Designing a minibinder for a cupin domain

How can a small protein cover a surface made of both strands and loops, where greasy side chains lie beside charged ones? Burying nonpolar surface is generally favorable, but a polar group taken out of water needs a new partner. That problem is posed here by a cupin domain-containing protein from Actinomycetes.

The target sequence, which may be one domain of that protein, is: MELLTPSARQLSAYGSSGAELLRAALVQEPQDGFAVDVVRLAARGSIGRHPTPPWQPFLIVSGRSWVSGPSGDRRPLRAGEAAPWAPGEDHASETDEGLTAVVVQCRARSLSDVEVP

The starting binder, 69 residues long, is: DIFEFLEKEKGELKEDDLKFIIKIFSELIEIIEERGFKGSKEILKILKRIKEIQEDALKNGKSVEFPYN

This is the structural model for those sequences.
């Protein structure tokens, strides 16, 4: 696992707004590699709708998110809750007052297949 | 795609960034252990291991490098 030199960077893809990312971990392996990022969304911030290439748990640490999957129906997501999406699923996240979250993105279909050194 | 931007870049987490990440991971681990959900054990394994490595780096003032690759 190699950790990148961290700096907060803005996520501008997919029409996202107020989103900062910090890469916390990166494991490059063809079968079971993964990345972990800390995400901060400012008040009224969003991560725009996009397909999920790997399986991607989104884990709220503080604050609250409205999340939506392929159907577009919005659901609240609070600290300690996760809304993992499978590869290919559209998803988006919004927040009224801001949030901090951890995102895990995996090549494996199941997190039980992920190996951490 | 997270794997498409991978140029291997040897880097060192700065002390303040390590402290922030460790704090966030500690808070998340506590929350997940209290509430639980489907798949939470696997996520906890990942978070705890990363936190251990980052704490070691902070204590010893060295960059973090996993032997996975």
């Amino acid at each position: 696992m190699e950790l990148l030199t961290p700096s907060a960077r803005q996520l501008s893809a997919y029409g996202s707004s107020g989103a900062e990312l910090l890469r916390a971990a990166l494991v490059q392996e063809p079968q079971d590699g993964f990345a972990v990022d800390v995400v901060r969304l400012a008040a009224r911030g969003s991560i725009g709708r996009h397909p999920t290439p790997p399986w991607q748990p989104f884990l709220i640490v503080s604050g609250r998110s409205w999340v939506s999957g392929p159907s577009g129906d919005r659901r609240p997501l609070r600290a300690g809750e996760a809304a993992p999406w499978a590869p290919g699923e559209d998803h988006a996240s919004e927040t009224d007052e801001g949030l901090t979250a951890v995102v895990v993105q995996c090549r494996a279909r199941s997190l039980s297949d992920v190996e951490v050194p | 795609d997270i794997f498409e931007f991978l140029e291997k870049e040897k880097g060192e987490l700065k002390e303040d960034d390590l402290k922030f990440i460790i704090k966030i991971f500690s808070e998340l681990i506590e929350i997940i252990e209290e509430r639980g959900f489907k798949g939470s054990k696997e996520i906890l394994k990942i978070l705890k291991r990363i936190k251990e490595i980052q704490e070691d780096a902070l204590k010893n003032g060295k960059s973090v490098e996993f032997p996975y690759n």

All the structures and binding effects described here come from computation, and none has been measured. Each step mutates the best design so far, and only improvements are carried forward. Residues belong to the binder unless marked as the target's.

Step 1. Q: Loop residue E9 grazes target L4, and I46 in helix 2 rests on target V116. Does the E9I, I46A variant retain less affinity than the starting design? A: Yes, it is predicted to retain far less, and it cannot be placed confidently on the target. Shortening I46 may remove useful nonpolar packing, but the two mutations cannot be judged separately.

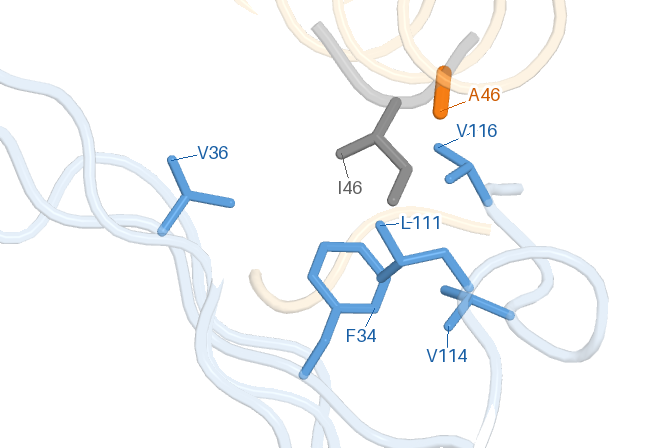
I46A, with the variant laid onto the earlier pose, shows the old side chain in gray, the new one in orange and target F34, V36, L111, V114 and V116 in blue. Only one of the repeated predictions is pictured each time, with dashes for its possible hydrogen bonds; a bond that most other predictions lack is treated as absent in the text.

Step 2. Q: E9 lies at the edge of target L4, and E27 in helix 1 just reaches target V61. Is E9K with E27I deleterious to binding? A: Yes, severely so in the prediction, which yields no reliable bound arrangement. Such faint original contacts do not explain the loss, although the shift toward positive charge may matter.

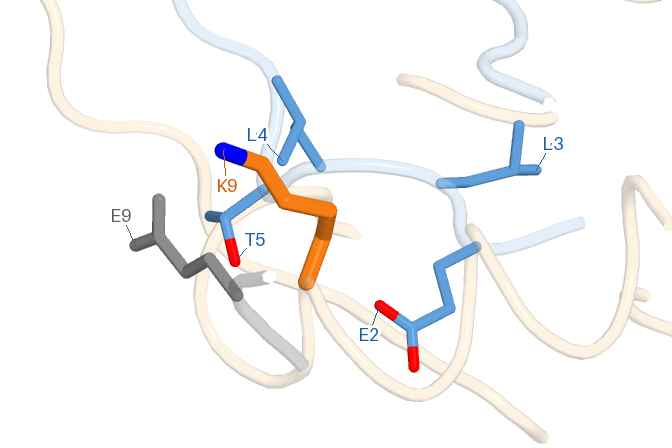
E9K is shown near target E2, L3, L4 and T5, with the variant laid onto the earlier pose.

Step 3. Q: I43 in helix 2 sits against target P57, L59 and L111. Is I43A bad news for binding? A: Yes, the prediction is very bad news, with no convincing complex. Alanine is probably too short to fill the hydrophobic patch that isoleucine covers.

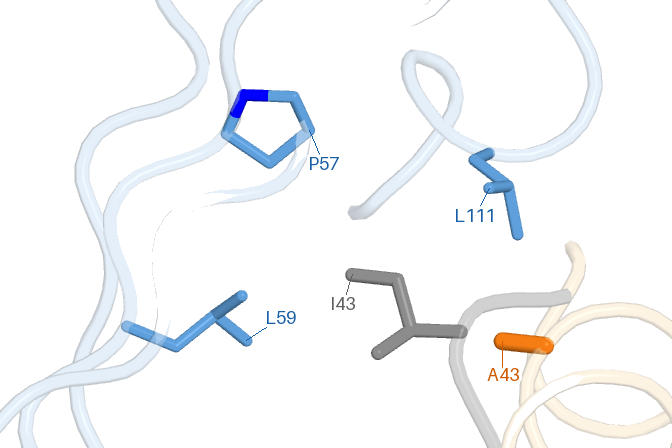
I43A is shown with target P57, L59 and L111.

Step 4. Q: In the opening loop, L6 touches target L26, and K8 lies against target E2 and Q28. After L6I and K8R, how well does this binder bind? A: It is predicted to bind about as well as before, so the starting design stays. I6 meets target R9, L21 and R23, while R8 finds no lasting partner. The loop seems to trade one set of contacts for another of similar value.

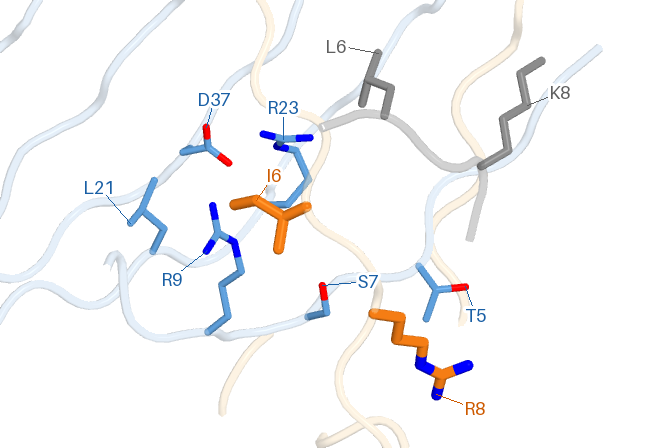
L6I and K8R are shown near target R9, L21 and R23, with the old binder laid onto the new pose.

Step 5. Q: F25 in helix 1 covers target A24 and V36, and E42 in helix 2 touches target L111 and S112. Does the F25R, E42K variant retain less affinity than the best design so far? A: Yes, its predicted affinity is far lower, and its position on the target is uncertain. Putting a charged arginine against nonpolar strand residues is a plausible cause, though the charge reversal at 42 may contribute.

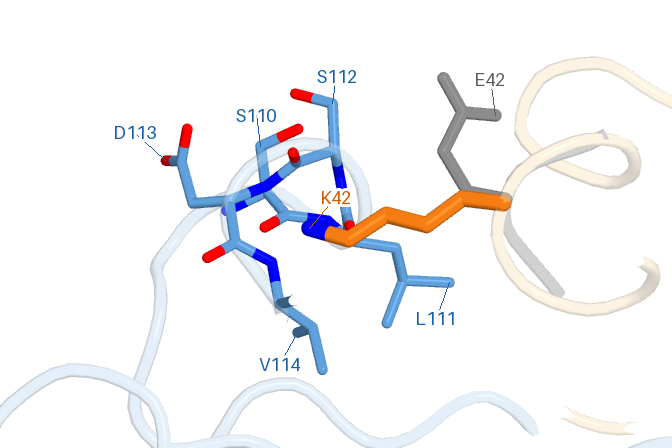
E42K is shown beside target S110 through V114, with the variant laid onto the earlier pose.

Step 6. Q: In strand 2, F66 makes a backbone hydrogen bond with target M1 and rests on target M1 and P117, while P67 also touches target P117. Is F66W with P67D deleterious to binding? A: No, the pair is predicted to be advantageous, and both are kept. The binder shifts, W66 lies against target R23 and L26, and D67 brushes target Q28. Elsewhere, L13 gains target A24 and D16 hydrogen-bonds to the backbone of target T5. The broader ring may favor this new seating, but neither mutation is tested alone.

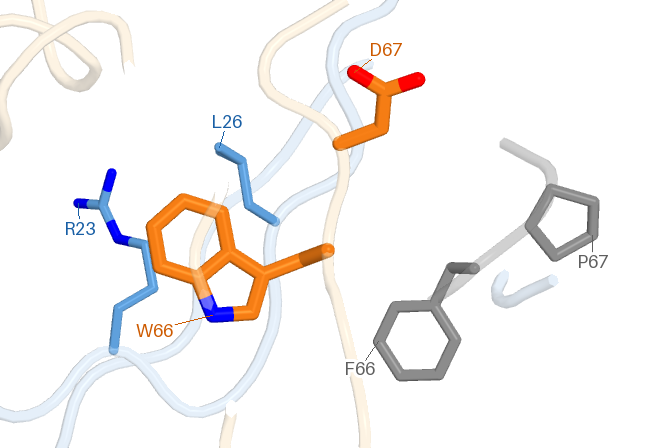
F66W and P67D are shown with target R23 and L26, with the old binder laid onto the new pose.

Step 7. Q: I2, in the opening loop, now has no stable contact with the target. Is I2R bad news for binding? A: No, it is predicted to be good news, and it is carried forward. R2 only skims target P53, but D1 gains a backbone hydrogen bond to target R107, and F3 gains target G33 and P54. The benefit may be indirect, with a water-friendly side chain helping its neighbors settle.

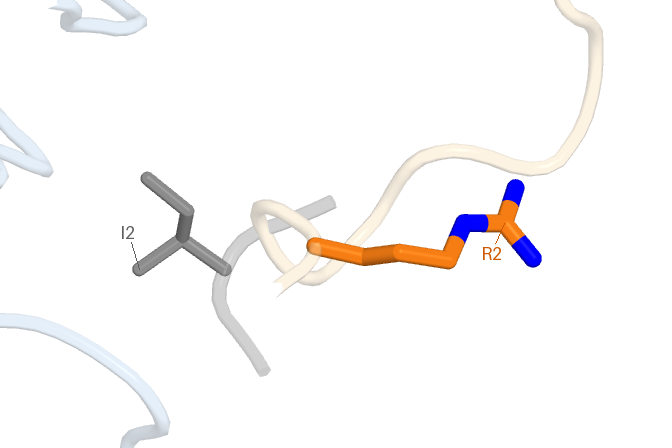
I2R is shown with the old binder laid onto the new pose and no target residue close enough to draw.

Step 8. Q: Loop residue F3 nestles among target L26, G33, F34, A35, P54, Q105 and R107. R35 in helix 1 touches target G80 and forms a salt bridge with target E81. After F3I and R35F, how well does this binder bind? A: It is expected to bind far less well, and no trustworthy complex emerges. Losing the enclosed ring, the salt bridge or both could account for this.

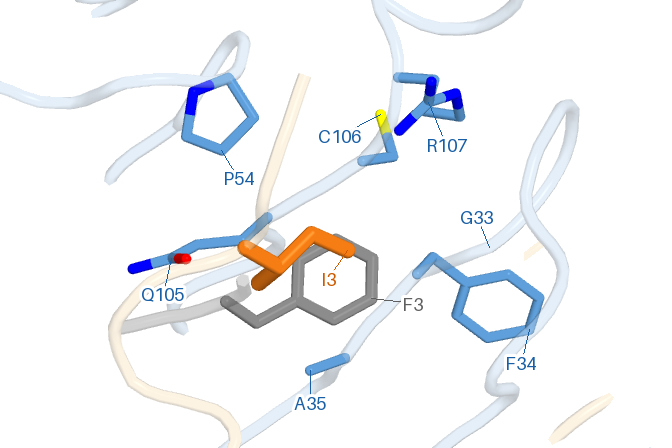
F3I is shown among target G33, F34, A35, P54, Q105, C106 and R107.

Step 9. Q: F3 occupies that same pocket, and L28 in helix 1 covers target L59, V61 and V102. Does the F3Q, L28F variant retain less affinity than the best design so far? A: Yes, it is computed to retain less. The binder moves, Q3 makes no lasting contact, and F28 lies on target L59, I60 and V61. F5 moves in against target Q105, C106 and R107, perhaps partly replacing the missing ring, but D1 and E4 lose hydrogen bonds to the target.

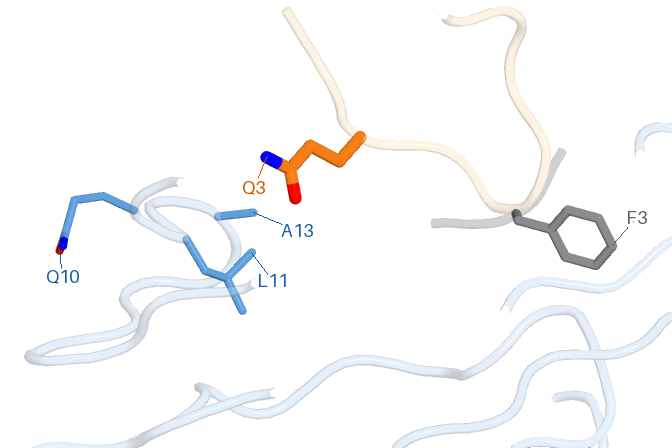
F3Q is shown near target Q10, L11 and A13, with the old binder laid onto the new pose.

Step 10. Q: I31 in helix 1 touches target A79 and G80, and E42 now only brushes target S110 and L111. Is I31L with E42L deleterious to binding? A: No, it is modelled as advantageous, and both mutations stay. L31 adds target V61 to that position's contacts, while L42 just reaches target S112. F37 gains target L59 and A82, and W66 hydrogen-bonds to the backbone of target R23. The gain may reflect this wider repacking and cannot be assigned to either leucine.

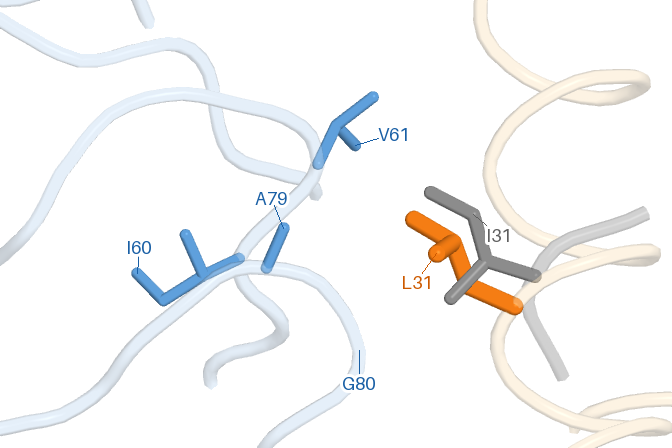
I31L is shown with target I60, V61, A79 and G80.

Step 11. Q: L6 now makes only glancing contact with target R9 and R23. Is L6P bad news for binding? A: No, it is predicted to be neither good nor bad, and this variant is set aside. P6 has no regular target partner, although Y68 gains a hydrogen bond to target R23. The leucine apparently contributes little here.

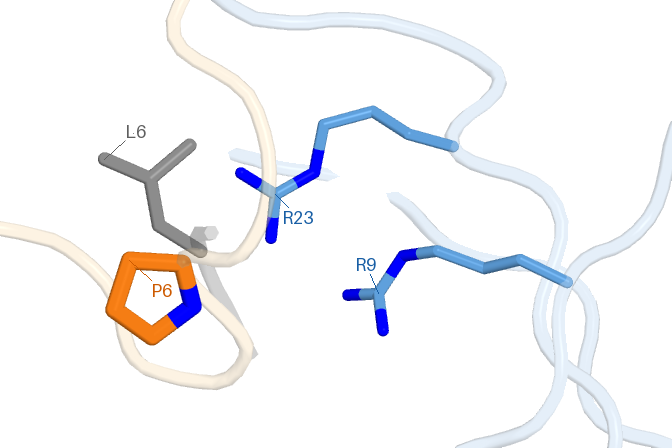
L6P is shown with target R9 and R23.

Step 12. Q: L6 still grazes target R9 and R23, and E30 in helix 1 has no consistent target contact. After L6P and E30P together, how well does this binder bind? A: Better than before, according to the prediction, so both are kept. Neither proline holds on to the target, but I32 gains target L59, F37 gains target P57 and L42 gains target C106, while some other contacts lapse. Since L6P alone is neutral, E30P seems responsible, by itself or together with P6. Proline usually disturbs a helix, and here it may reshape one usefully.

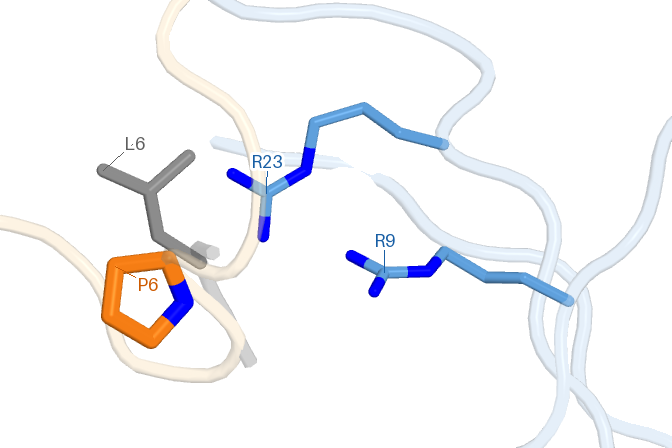
L6P is shown beside target R9 and R23.

Step 13. Q: L31 rests on target A79 and G80, and Q54 in helix 2 hydrogen-bonds to the backbone of target A24. Does the L31F, Q54M variant retain less affinity than the best design so far? A: No, its predicted affinity is about the same, and it is not adopted. F31 covers the same residues, and M54 leans on target A24. Nonpolar contact may offset the lost hydrogen bond.

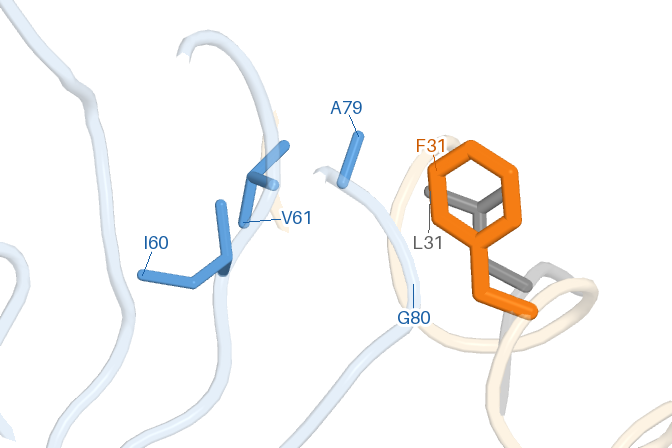
L31F is shown with target I60, V61, A79 and G80.

Step 14. Q: K45 in helix 2 lies along target L111 and V116. Is K45R deleterious to binding? A: No, it is computed to be neutral, and lysine stays. R45 keeps the positive charge but no steady hold on the target, suggesting that the lysine's contacts add little.

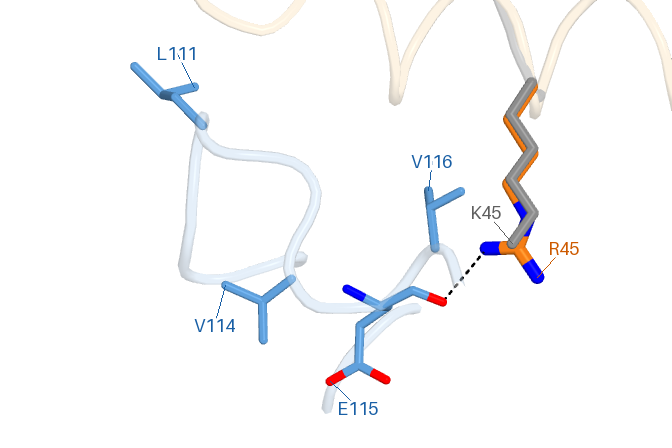
K45R is shown with target L111, V114, E115 and V116.

Step 15. Q: Loop residue E4 hydrogen-bonds to target Y14, H50 and Q56, and through its backbone to target R23 and Q105. F20 in helix 1 touches target P6, L22, V38 and R40. Is E4H with F20L bad news for binding? A: No, the predicted news is neither good nor bad, and neither is kept. H4 preserves the backbone bonds and rests against target H50, T52 and P53, while L20 still reaches target P6 and R40. Each replacement may do enough of the original job.

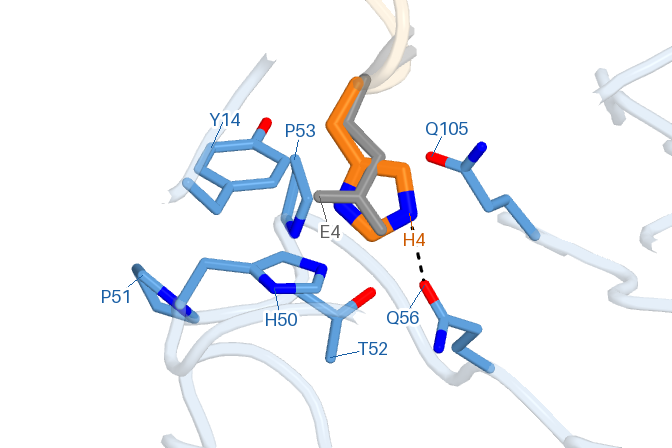
E4H is shown among target Y14, H50, T52, P53, Q56 and Q105.

Step 16. Q: I24 in helix 1 sits on target V38, V61 and T100. After I24L, how well does this binder bind? A: It is expected to bind about as well as before, so isoleucine remains. L24 keeps target V38 and T100, and a nonpolar side chain of this size seems adequate with either branching.

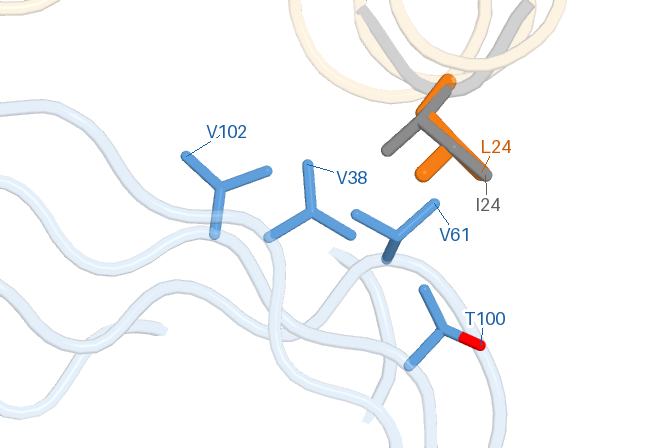
I24L is shown with target V38, V61, T100 and V102.

Step 17. Q: F3 fills its pocket around target F34 and P54, while K19 in helix 1 forms a salt bridge with target E2 and touches target L4. Does the F3I, K19M variant retain less affinity than the best design so far? A: Yes, far less in the prediction. The binder shifts, I3 meets target L11, L21 and Q105, and M19 keeps only target L4. D1 and E4 lose hydrogen bonds. Isoleucine probably cannot hold the loop as the ring does, and the missing salt bridge may add to the cost.

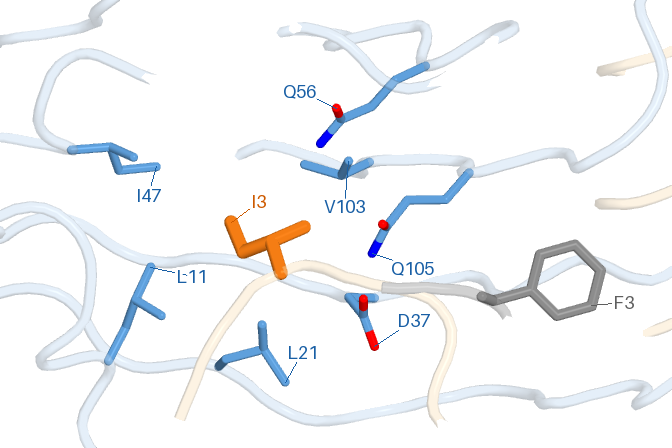
F3I is shown near target L11, L21 and Q105, with the old binder laid onto the new pose.

Step 18. Q: F3 sits in that pocket, and F20 spans target P6, L22, V38 and R40. Is F3D with F20Q deleterious to binding? A: Yes, it is predicted to be strongly deleterious. The binder is displaced, D3 has no stable partner, and Q20 offers just a hydrogen bond to target R40. Polar side chains probably cannot replace the surface that the two rings bury.

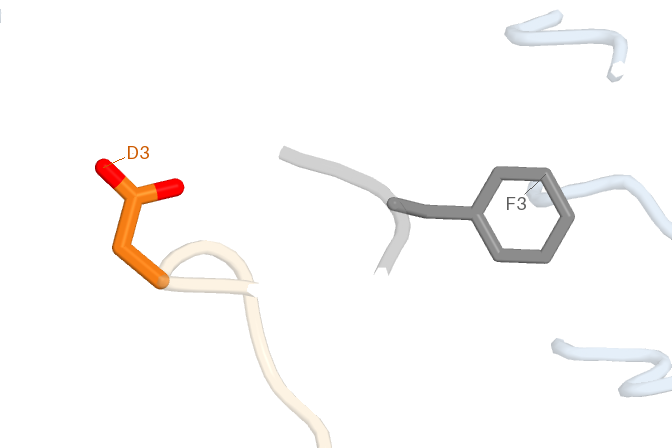
F3D is shown with the old binder laid onto the new pose and no target residue close enough to draw.

The best design overall is that of step 12, carrying I2R, L6P, E30P, I31L, E42L, F66W and P67D. It is predicted to bind far better than the starting design, with a confidently modelled interface.

Its sequence is: DRFEFPEKEKGELKEDDLKFIIKIFSELIPLIEERGFKGSKLILKILKRIKEIQEDALKNGKSVEWDYN

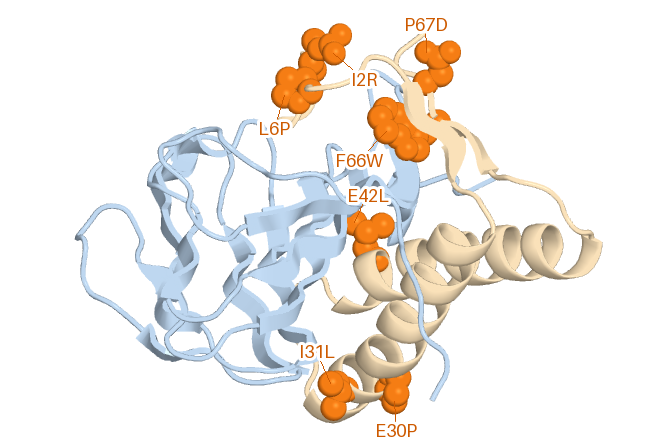
The whole final complex shows the target in pale blue, the binder in pale orange and the side chains that differ from the start as orange spheres.

The predictions favor a broad hydrophobic face against the target's strands. F20, I21, I24, F25 and L28 cover target L22, A24, V36, V38, L59, V61 and V102, while F37 and I43 meet around target P57. Leucine is tolerated at 20 and 24. Beyond this face, the favored design places aromatic F3 in the pocket by target F34, P54 and R107, and W66 against target R23 and L26. Polar contacts complete the interface: hydrogen bonds from D1 and E4, and salt bridges from K19 to target E2 and from R35 to target E81. Arginine at 2 and proline at 30, the latter tested only alongside P6, appear to help indirectly.

The clearest thing to avoid is trimming I43 to alanine. Every variant that replaces F3 is also predicted to bind less well, although each carries a second mutation. With the same caveat, the predictions argue against putting a charge at 25, shrinking I46, replacing E9 or giving up the salt bridges at 19 and 35.